# Side-chain replacements in a minibinder against thiamine-phosphate synthase

This site on an actinomycete thiamine-phosphate synthase poses a mixed chemical problem. Exposed hydrophobic side chains lie among aspartates and loop backbone groups, so a binder has to cover the greasy parts without stranding polar atoms away from water. Our binder is a helical protein of 77 residues.

Target sequence: MTTEPATGHIDWSLYLVTDPDLGGGPDQVPTIVDAAVRGGVSVVQLRDKSADPTEFTARAATLARSLAGRVPLFVNDRVGAAIDLGLHLHIGQDDMPYRQARALLPDHLMIGLSVENGEHLEAVARDLRDGVRPPDVLGIGPVEQTSTKPDAAAPLGIVGVRRLASLARDLGIPSVAIGHVGLTNAADLVRTGVDGLCTVSAVMSATDPQASATALHTIITRTRQEILP

Starting binder: MTAEQVLELLREGPVSLNNARGLAILIMKRVGDKDSPEYQAAEAINERLARFGSTRRARVEILEEEIAALRARRARR

Computed backbone of the complex, before any changes:
Amino acid sequence: MTTEPATGHIDWSLYLVTDPDLGGGPDQVPTIVDAAVRGGVSVVQLRDKSADPTEFTARAATLARSLAGRVPLFVNDRVGAAIDLGLHLHIGQDDMPYRQARALLPDHLMIGLSVENGEHLEAVARDLRDGVRPPDVLGIGPVEQTSTKPDAAAPLGIVGVRRLASLARDLGIPSVAIGHVGLTNAADLVRTGVDGLCTVSAVMSATDPQASATALHTIITRTRQEILP
Amino acid sequence: MTAEQVLELLREGPVSLNNARGLAILIMKRVGDKDSPEYQAAEAINERLARFGSTRRARVEILEEEIAALRARRARR
């Protein structure tokens, strides 16, 4: 039994974040997402960096209709679209600060937050001590190096993910691993104690997104069974 | 949510220009009346942020002046 009802009802196991460029264009995203959900994806985030605000809202509305409530839908960064369409929001450390986003978003909608280190977890802990509602889910990453930019976050590796997942659990907040998550590291990531795996290219660029999602979901299920007492 | 709140978010620097534009568009949609000062303030935010390659601070300062002038003209009617 979780202590947070909304998060206790969510299956975080396989969390797809979209990338239209990897999927052959924005028009293909609903088709890929539908196939992925049939394969076992349990949460979806629309991430579309090149869309202007009007395009983004229209694409989010289309995807929401296509999903028809089968799984929760988050939108990346775009607070206006989240409010307009009544969708959940995910934000990173360079996006709107969490307290501001939480104040703008209706109470029944979830907010996910990217965390990359212990300082980010400490900031969440401070918010909790101040009586601020915590994020509903933490995206822990990147697992592997995802950028060569000078200011890119250092990769966590399995050890770093395990450490941050333990901190998230101490705070009572579900976590998912993100940043180069696929078939080769899925089992190791499940063993870190995260509540789910968040993937992009393994599904978005797959020849058969349904089969790729099924393969990932199978690994998650099997590995969890292996570590149960 | 108001146009003044969007400008405050922009001044603090944590909000992307596209995110501020998205909030402005939401304000326009909810207000609806194109003649209202609130609609016109939100419209200015969206249009100026879509067009300018200038710095964030410069854009906010220009918007603050433009919206103040708009409100002063409406107040005299």
């Amino acid at each position: 039994m979780t202590t947070e009802p909304a998060t206790g009802h969510i299956d975080w196991s396989l969390y797809l974040v979209t990338d239209p460029d990897l999927g052959g264009g924005p028009d293909q995203v609903p088709t890929i997402v539908d196939a992925a959900v049939r394969g076992g994806v349990s949460v979806v985030q629309l991430r579309d960096k090149s869309a202007d605000p009007t395009e983004f809202t229209a694409r989010a509305a289309t995807l929401a209709r296509s999903l028809a409530g089968r799984v929760p839908l988050f939108v990346n960064d775009r607070v206006g679209a989240a409010i307009d369409l009544g969708l959940h929001l995910h934000i990173g450390q360079d996006d709107m600060p969490y307290r501001q986003a939480r104040a703008l978003l209706p109470d029944h909608l979830m907010i996910g937050l990217s965390v990359e280190n212990g300082e980010h977890l400490e900031a969440v802990a401070r918010d909790l001590r101040d009586g601020v509602r915590p994020p509903d889910v933490l995206g822990i990453g990147p697992v592997e190096q995802t950028s060569t930019k000078p200011d890119a976050a250092a990769p966590l590796g399995i050890v770093g993910v395990r450490r941050l997942a333990s901190l998230a659990r101490d705070l009572g907040i579900p976590s998912v691993a993100i940043g180069h998550v696929g078939l080769t590291n899925a089992a190791d990531l499940v063993r870190t104690g995260v509540d789910g795996l968040c993937t992009v290219s393994a599904v978005m660029s797959a020849t058969d997104p349904q089969a790729s999602a099924t393969a990932l979901h199978t690994i998650i299920t099997r590995t969890r069974q292996e570590i149960l007492p | 949510m108001t146009a003044e709140q969007v400008l405050e978010l922009l001044r603090e620097g944590p909000v992307s220009l596209n995110n501020a534009r998205g909030l402005a568009i939401l304000i326009m949609k909810r207000v609806g009346d194109k003649d209202s000062p609130e609609y016109q303030a939100a419209e200015a935010i969206n249009e100026r942020l879509a067009r300018f390659g200038s710095t964030r601070r410069a854009r906010v300062e220009i918007l603050e002046e433009e919206i103040a002038a708009l409100r002063a003209r409406r107040a005299r009617r």

At the outset, the binder's first helix and the following loop lie against target Met96, Pro97 and Gln100, while its second helix meets Pro53, Asp77, Val79, Ile83 and Asp84. Every structure here, like every gain, loss or tie, is a computational estimate rather than a measurement. Each mutant is built on and compared with the parent sequence, meaning the best design up to that point.

1. Introduced into the binder, N18Q, N19H and K29L give a far poorer predicted affinity. No reliable complex emerges. In the parent's second helix, Asn18 rests on target Pro53, Asn19 hydrogen-bonds to Asp77 and the Val79 backbone, and Lys29 pairs with Asp84. Leucine cannot keep that salt bridge, but any of the replacements could be responsible.

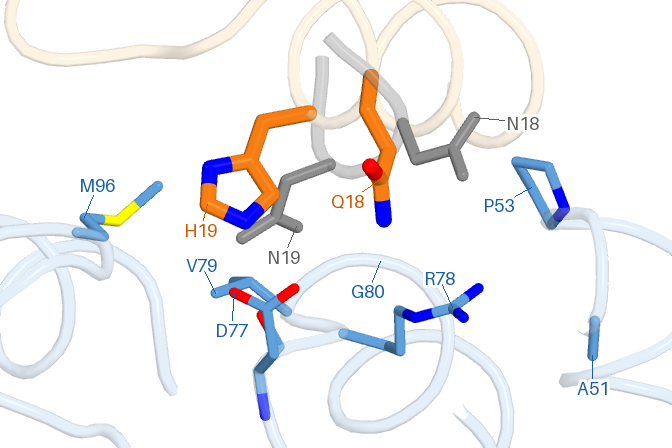
N19H and N18Q are laid onto the parent's pose near target Pro53, Asp77 and Val79, with old side chains gray, new ones orange and target residues blue. Only one of the repeated predictions is pictured each time, with dashes for its possible hydrogen bonds; the text goes by what most predictions agree on, which may be fewer bonds.

2. For L9Q, S16H and L23M, the prediction is much weaker binding than the parent's. The binder finds no dependable position. Its Leu9 normally covers target Met96 and Gln100, Leu23 covers Val79, and Ser16 grazes Asp77. Lost hydrophobic cover and a crowded loop are both plausible causes.

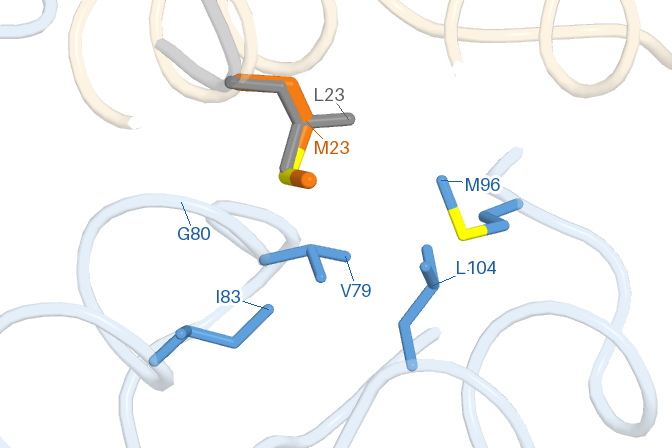
L23M is shown beside target Val79, Ile83 and Met96.

3. As far as modelled binding goes, L26A is detrimental. From the second helix, Leu26 spans target Ile83 and Asp84, whereas alanine reaches only Asp84. Binder Leu23 picks up target Gly80, but this apparently does not repay the lost hydrophobic contact with Ile83.

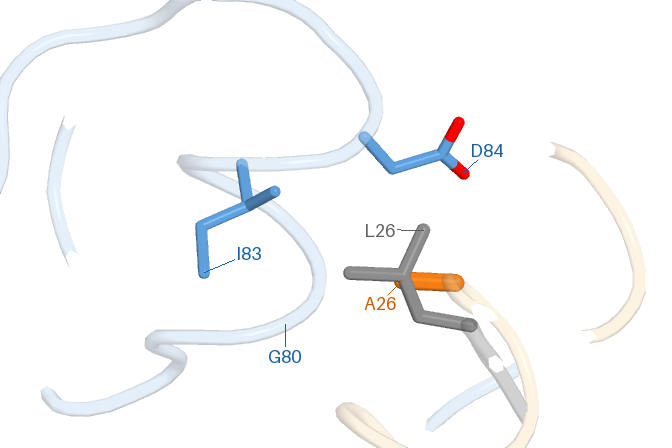
L26A is shown with target Gly80, Ile83 and Asp84.

4. Together, N19K, R21E and L26M severely compromise the computed affinity. The complex cannot be modelled with confidence. These replacements remove the binder's Asn19 amide, reverse the charge beside target Pro53 and alter the side chain covering Ile83, and their effects cannot be separated.

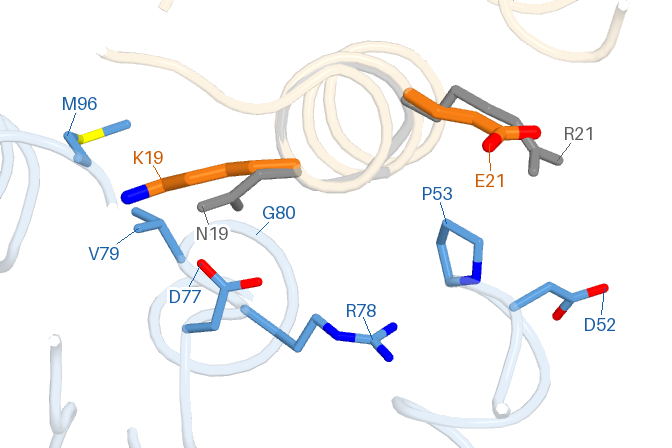
N19K and R21E are laid onto the parent's pose near target Pro53, Asp77 and Val79.

5. With L23W, the predicted binding is greatly weakened. Leu23 of the second helix sits against target Val79, and with tryptophan there the binder has no convincing placement. The indole is probably too bulky for this space.

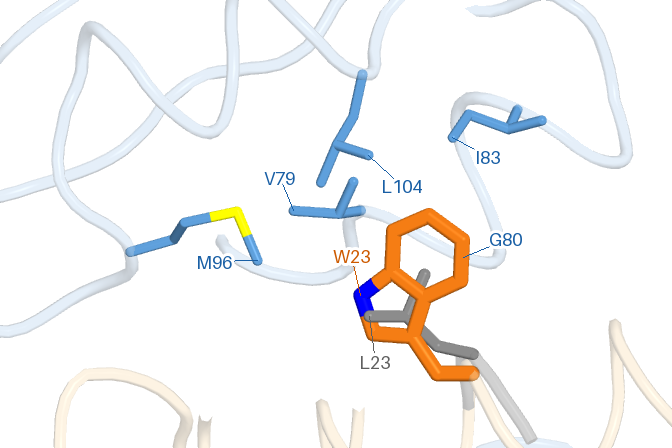
L23W is shown among target Val79, Gly80, Ile83 and Met96.

6. For predicted binding, L9R is beneficial, and this mutant becomes the parent sequence. In the first helix, Leu9 lies on target Met96 and Gln100. Arg9 instead lies against Ala103 and Leu104 and hydrogen-bonds to Gln100 through its own backbone. Binder Leu23 also gains target Gly80, and binder Arg30 bonds to the Ile83 backbone, so the benefit may reflect a shift in seating more than the added charge.

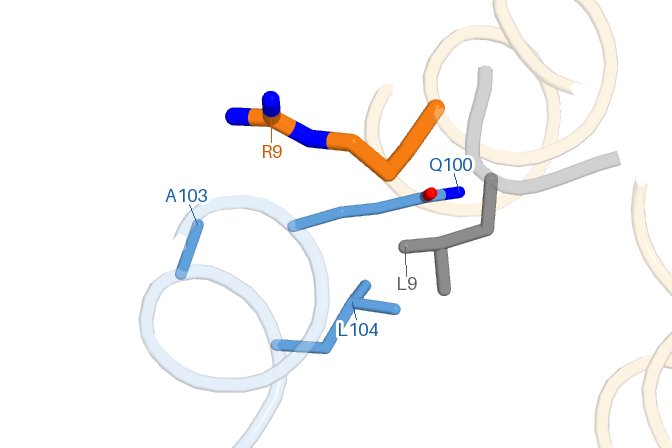
L9R is shown near target Gln100, Ala103 and Leu104, with the old binder laid onto the new pose.

7. Introduced into this parent, R9N, N19S and L23M lower the expected affinity. Asn9 bonds to target Gln100 but leaves Ala103 and Leu104. Ser19 holds the Asp77 backbone but loses Val79, and Met23 trades Gly80 for Ile83. The binder's Arg30 bond also goes. New contacts with target Ala51, Asp77 and Asp94 seem not to compensate.

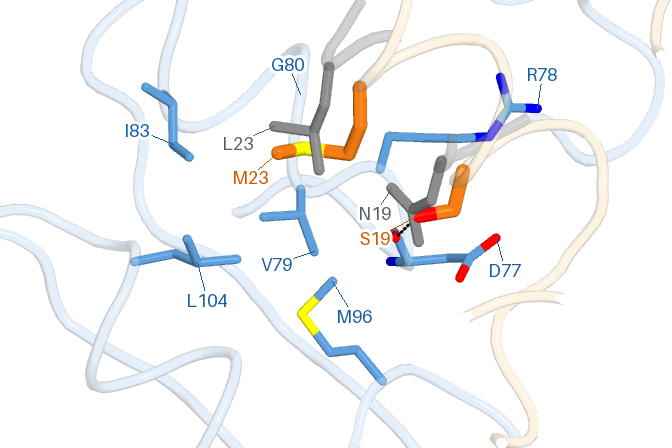
N19S and L23M are shown with target Asp77, Val79 and Ile83.

8. The prediction for R9I, I25P and K29A is a large loss of binding. No trustworthy arrangement is found. Alanine cannot form the salt bridge to target Asp84, and isoleucine replaces the arginine lying on Ala103 and Leu104. Binder Ile25 only brushes target Pro53 and Thr54, but a proline there could distort the second helix.

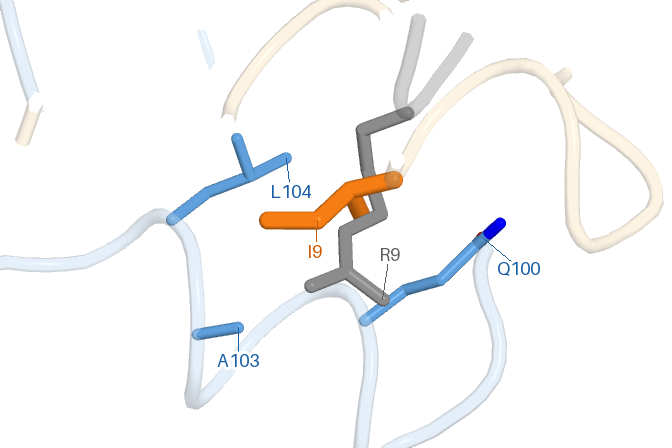
R9I is shown beside target Gln100, Ala103 and Leu104.

9. As far as computed binding goes, Q5R, R9L and N18Q are beneficial, and all are carried forward. Arg5 makes no lasting contact, the restored Leu9 meets target Leu104, and Gln18 keeps Arg78 while leaving Pro53. Binder Ser16 now hydrogen-bonds to target Asp95 through both backbone and side chain, while binder Asn19 gives up its bond to the Asp77 side chain and its packing against Val79. The Asp95 bonds may explain the gain, though no single replacement can claim it.

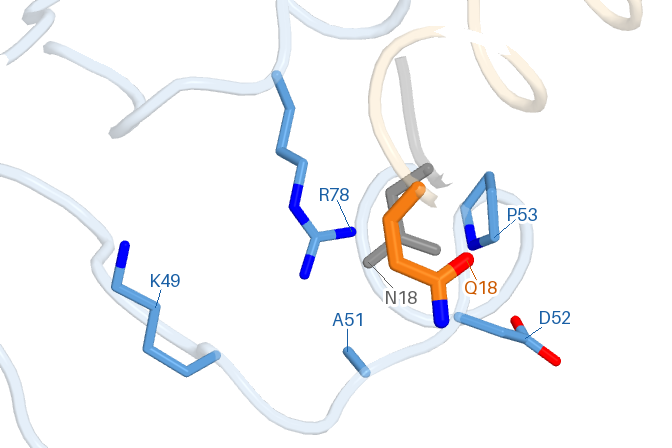
N18Q is shown with target Ala51, Pro53 and Arg78.

10. Adding N19Q, A24L and A69R gives a much lower predicted affinity. Positions 24 and 69 have no stable contact before or after. Gln19 bonds to target Asp77 and the Met96 backbone but loses the bond to the Val79 backbone, and binder Ser16 switches from Asp95 to Asp77. The longer amide may pull this polar network out of register, although effects of the other replacements on the fold cannot be excluded.

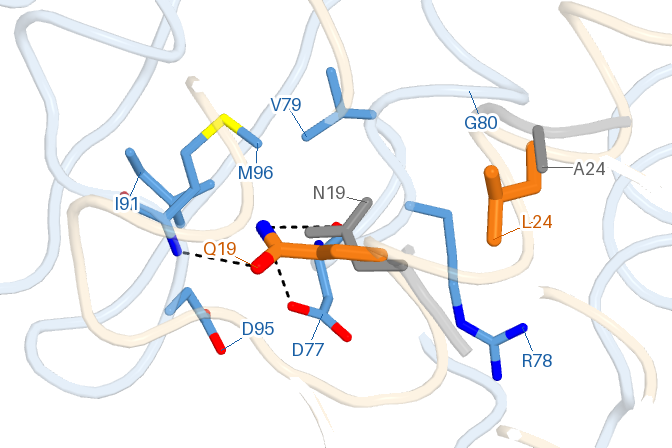
N19Q and A24L are shown with target Asp77, Val79, Asp95 and Met96.

11. For P14Q, Q18T and N19V, modelled binding falls far below the parent's. The binder's position becomes uncertain. In the parent, loop residue Pro14 rests on target Pro97 and shares a backbone hydrogen bond with Met96, while Gln18 meets Arg78. Losing proline may loosen the loop, and valine lacks the amide that Asn19 offers to the target backbone.

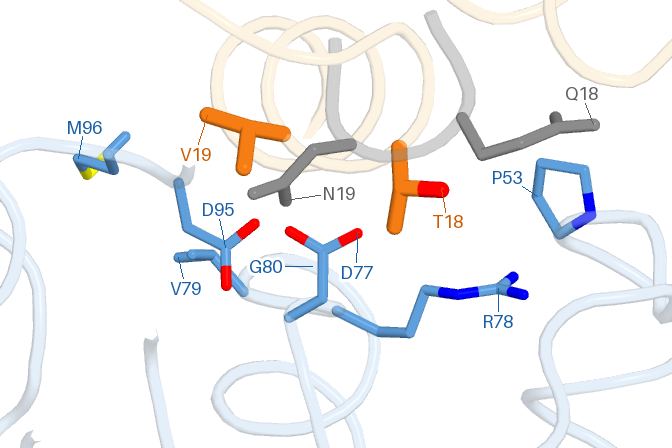
Q18T and N19V are shown near target Asp77, Arg78 and Val79.

12. In terms of predicted binding, F52N, R56H and R71E are beneficial, and they join the parent sequence. These positions in the third and fourth helices make no persistent target contact in either form. Elsewhere, binder Leu9, Pro14 and Asn19 gain packing against target Gln100, Asp95 and Val79 respectively, while binder Val6 and Leu23 lose theirs. The contacts do not readily explain the gain.

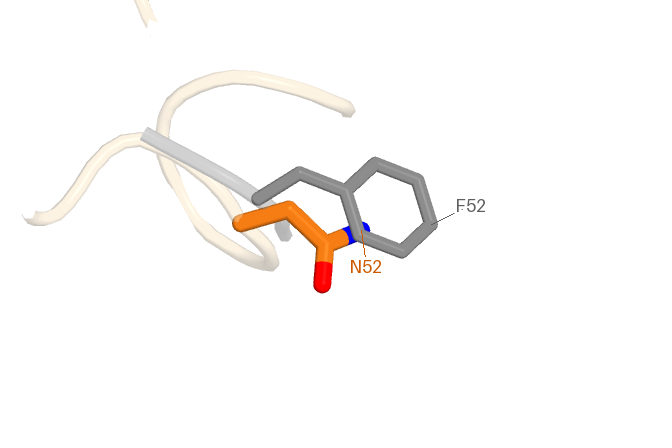
F52N is shown with no target residue near enough to draw.

13. On its own, S16A sharply compromises the predicted affinity. No credible complex remains. Alanine removes only the hydroxyl with which this loop residue bonds to target Asp95, which suggests that the hydroxyl–carboxylate pairing anchors the loop in this parent.

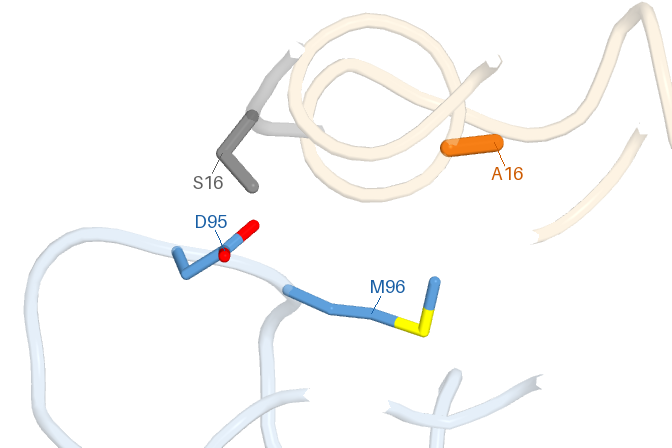
S16A is laid onto the parent's pose beside target Asp95 and Met96.

14. With R5I, computed binding is essentially unchanged, and the parent keeps arginine. Arg5 in the first helix only skims target Ala103 and Leu104, and isoleucine skims Leu104. The position seems too peripheral for this change in chemistry to matter.

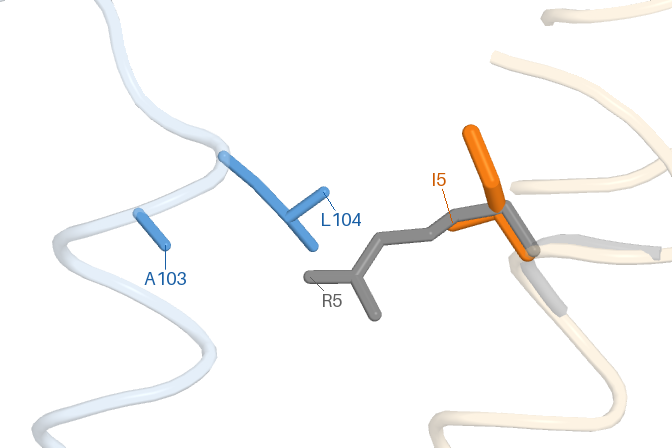
R5I is shown beside target Ala103 and Leu104.

15. As far as expected binding goes, E12M, L26I and K29R are detrimental. Met12 makes fuller contact with target Gln100 than glutamate does, and Arg29 preserves the Asp84 salt bridge. Ile26, however, touches Gly80 in place of Ile83. That echoes L26A and points to the loss of Ile83, without isolating it.

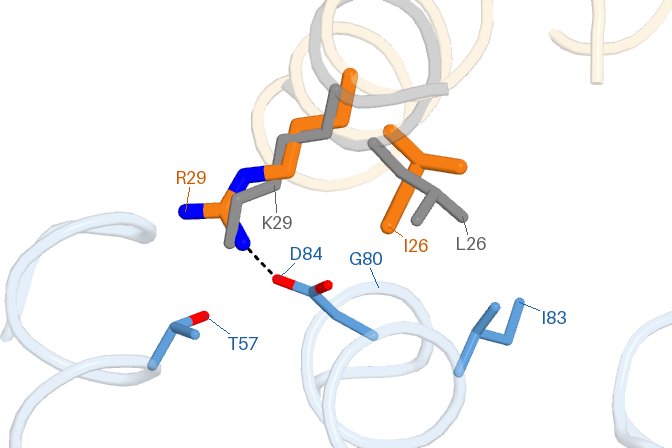
L26I and K29R are shown with target Gly80, Ile83 and Asp84.

16. Introduced together, M1W, S16N and L23M give a far weaker modelled affinity. The docking is unresolved. In the parent, Met1 lies on target Leu104, Ser16 bonds to Asp95, and Leu23 just reaches Gly80 and Met96. Given S16A, loss of the serine is a likely contributor, even though asparagine is also polar.

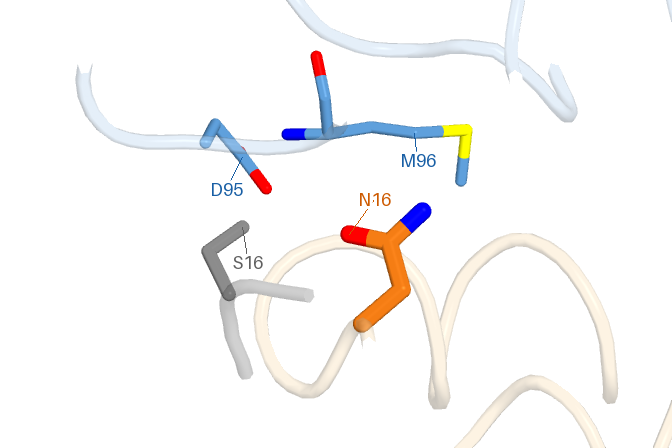
S16N is laid onto the parent's pose near target Asp95 and Met96.

17. For N19P, the prediction is weaker binding. Asn19 bonds to target Asp95 and to the backbones of Asp77 and Val79, whereas proline, which has no hydrogen to donate, merely leans on Asp77. Binder Met1 and Pro14 also lose packing, and new contacts from binder Glu12 and Gln18 apparently fall short of replacing what is lost.

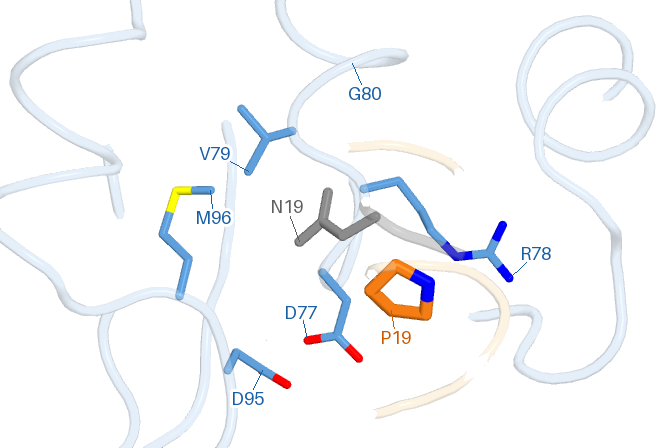
N19P is shown with target Asp77, Val79 and Asp95.

The best design overall is mutant 12, which differs from the start by Q5R, N18Q, F52N, R56H and R71E, with position 9 back at leucine. It is predicted to bind far better than the starting binder, and its interface is modelled with confidence.

Final binder: MTAERVLELLREGPVSLQNARGLAILIMKRVGDKDSPEYQAAEAINERLARNGSTHRARVEILEEEIAALEARRARR

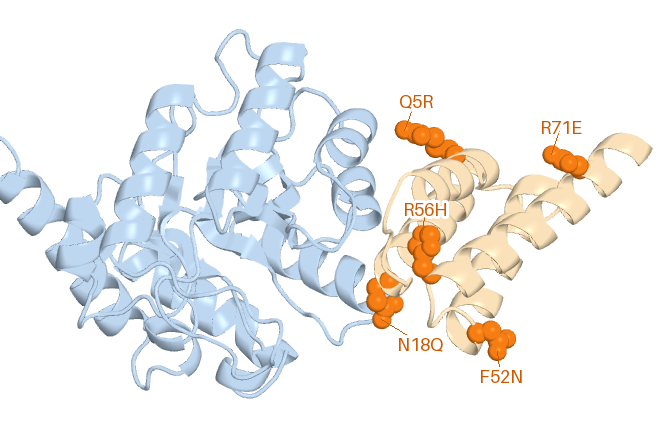
The final complex is shown with the target pale blue, the binder pale orange and the side chains that differ from the start as orange spheres.

Against this target, the predictions favor a precisely fitted polar center with hydrophobic contacts on either side. The center needs short hydrogen-bonding side chains: binder Ser16 for target Asp95, and binder Asn19 for Asp95 and the backbones of Asp77 and Val79. On one flank, binder Leu26 covers target Ile83, next to the salt bridge from binder Lys29 to Asp84, while binder Gln18, Arg21 and Ile25 rest on Arg78 and Pro53. On the other, binder Met1, Leu9, Pro14 and Val15 cover target Leu104, Gln100, Pro97 and Met96, and arginine can also serve at position 9.

Single replacements give the clearest support to Ser16, Asn19 and Leu26, whereas position 5 accepts either arginine or isoleucine. The predictions argue against removing the hydroxyl at 16, replacing the asparagine at 19, shortening the leucine at 26, or putting a large aromatic ring at 23.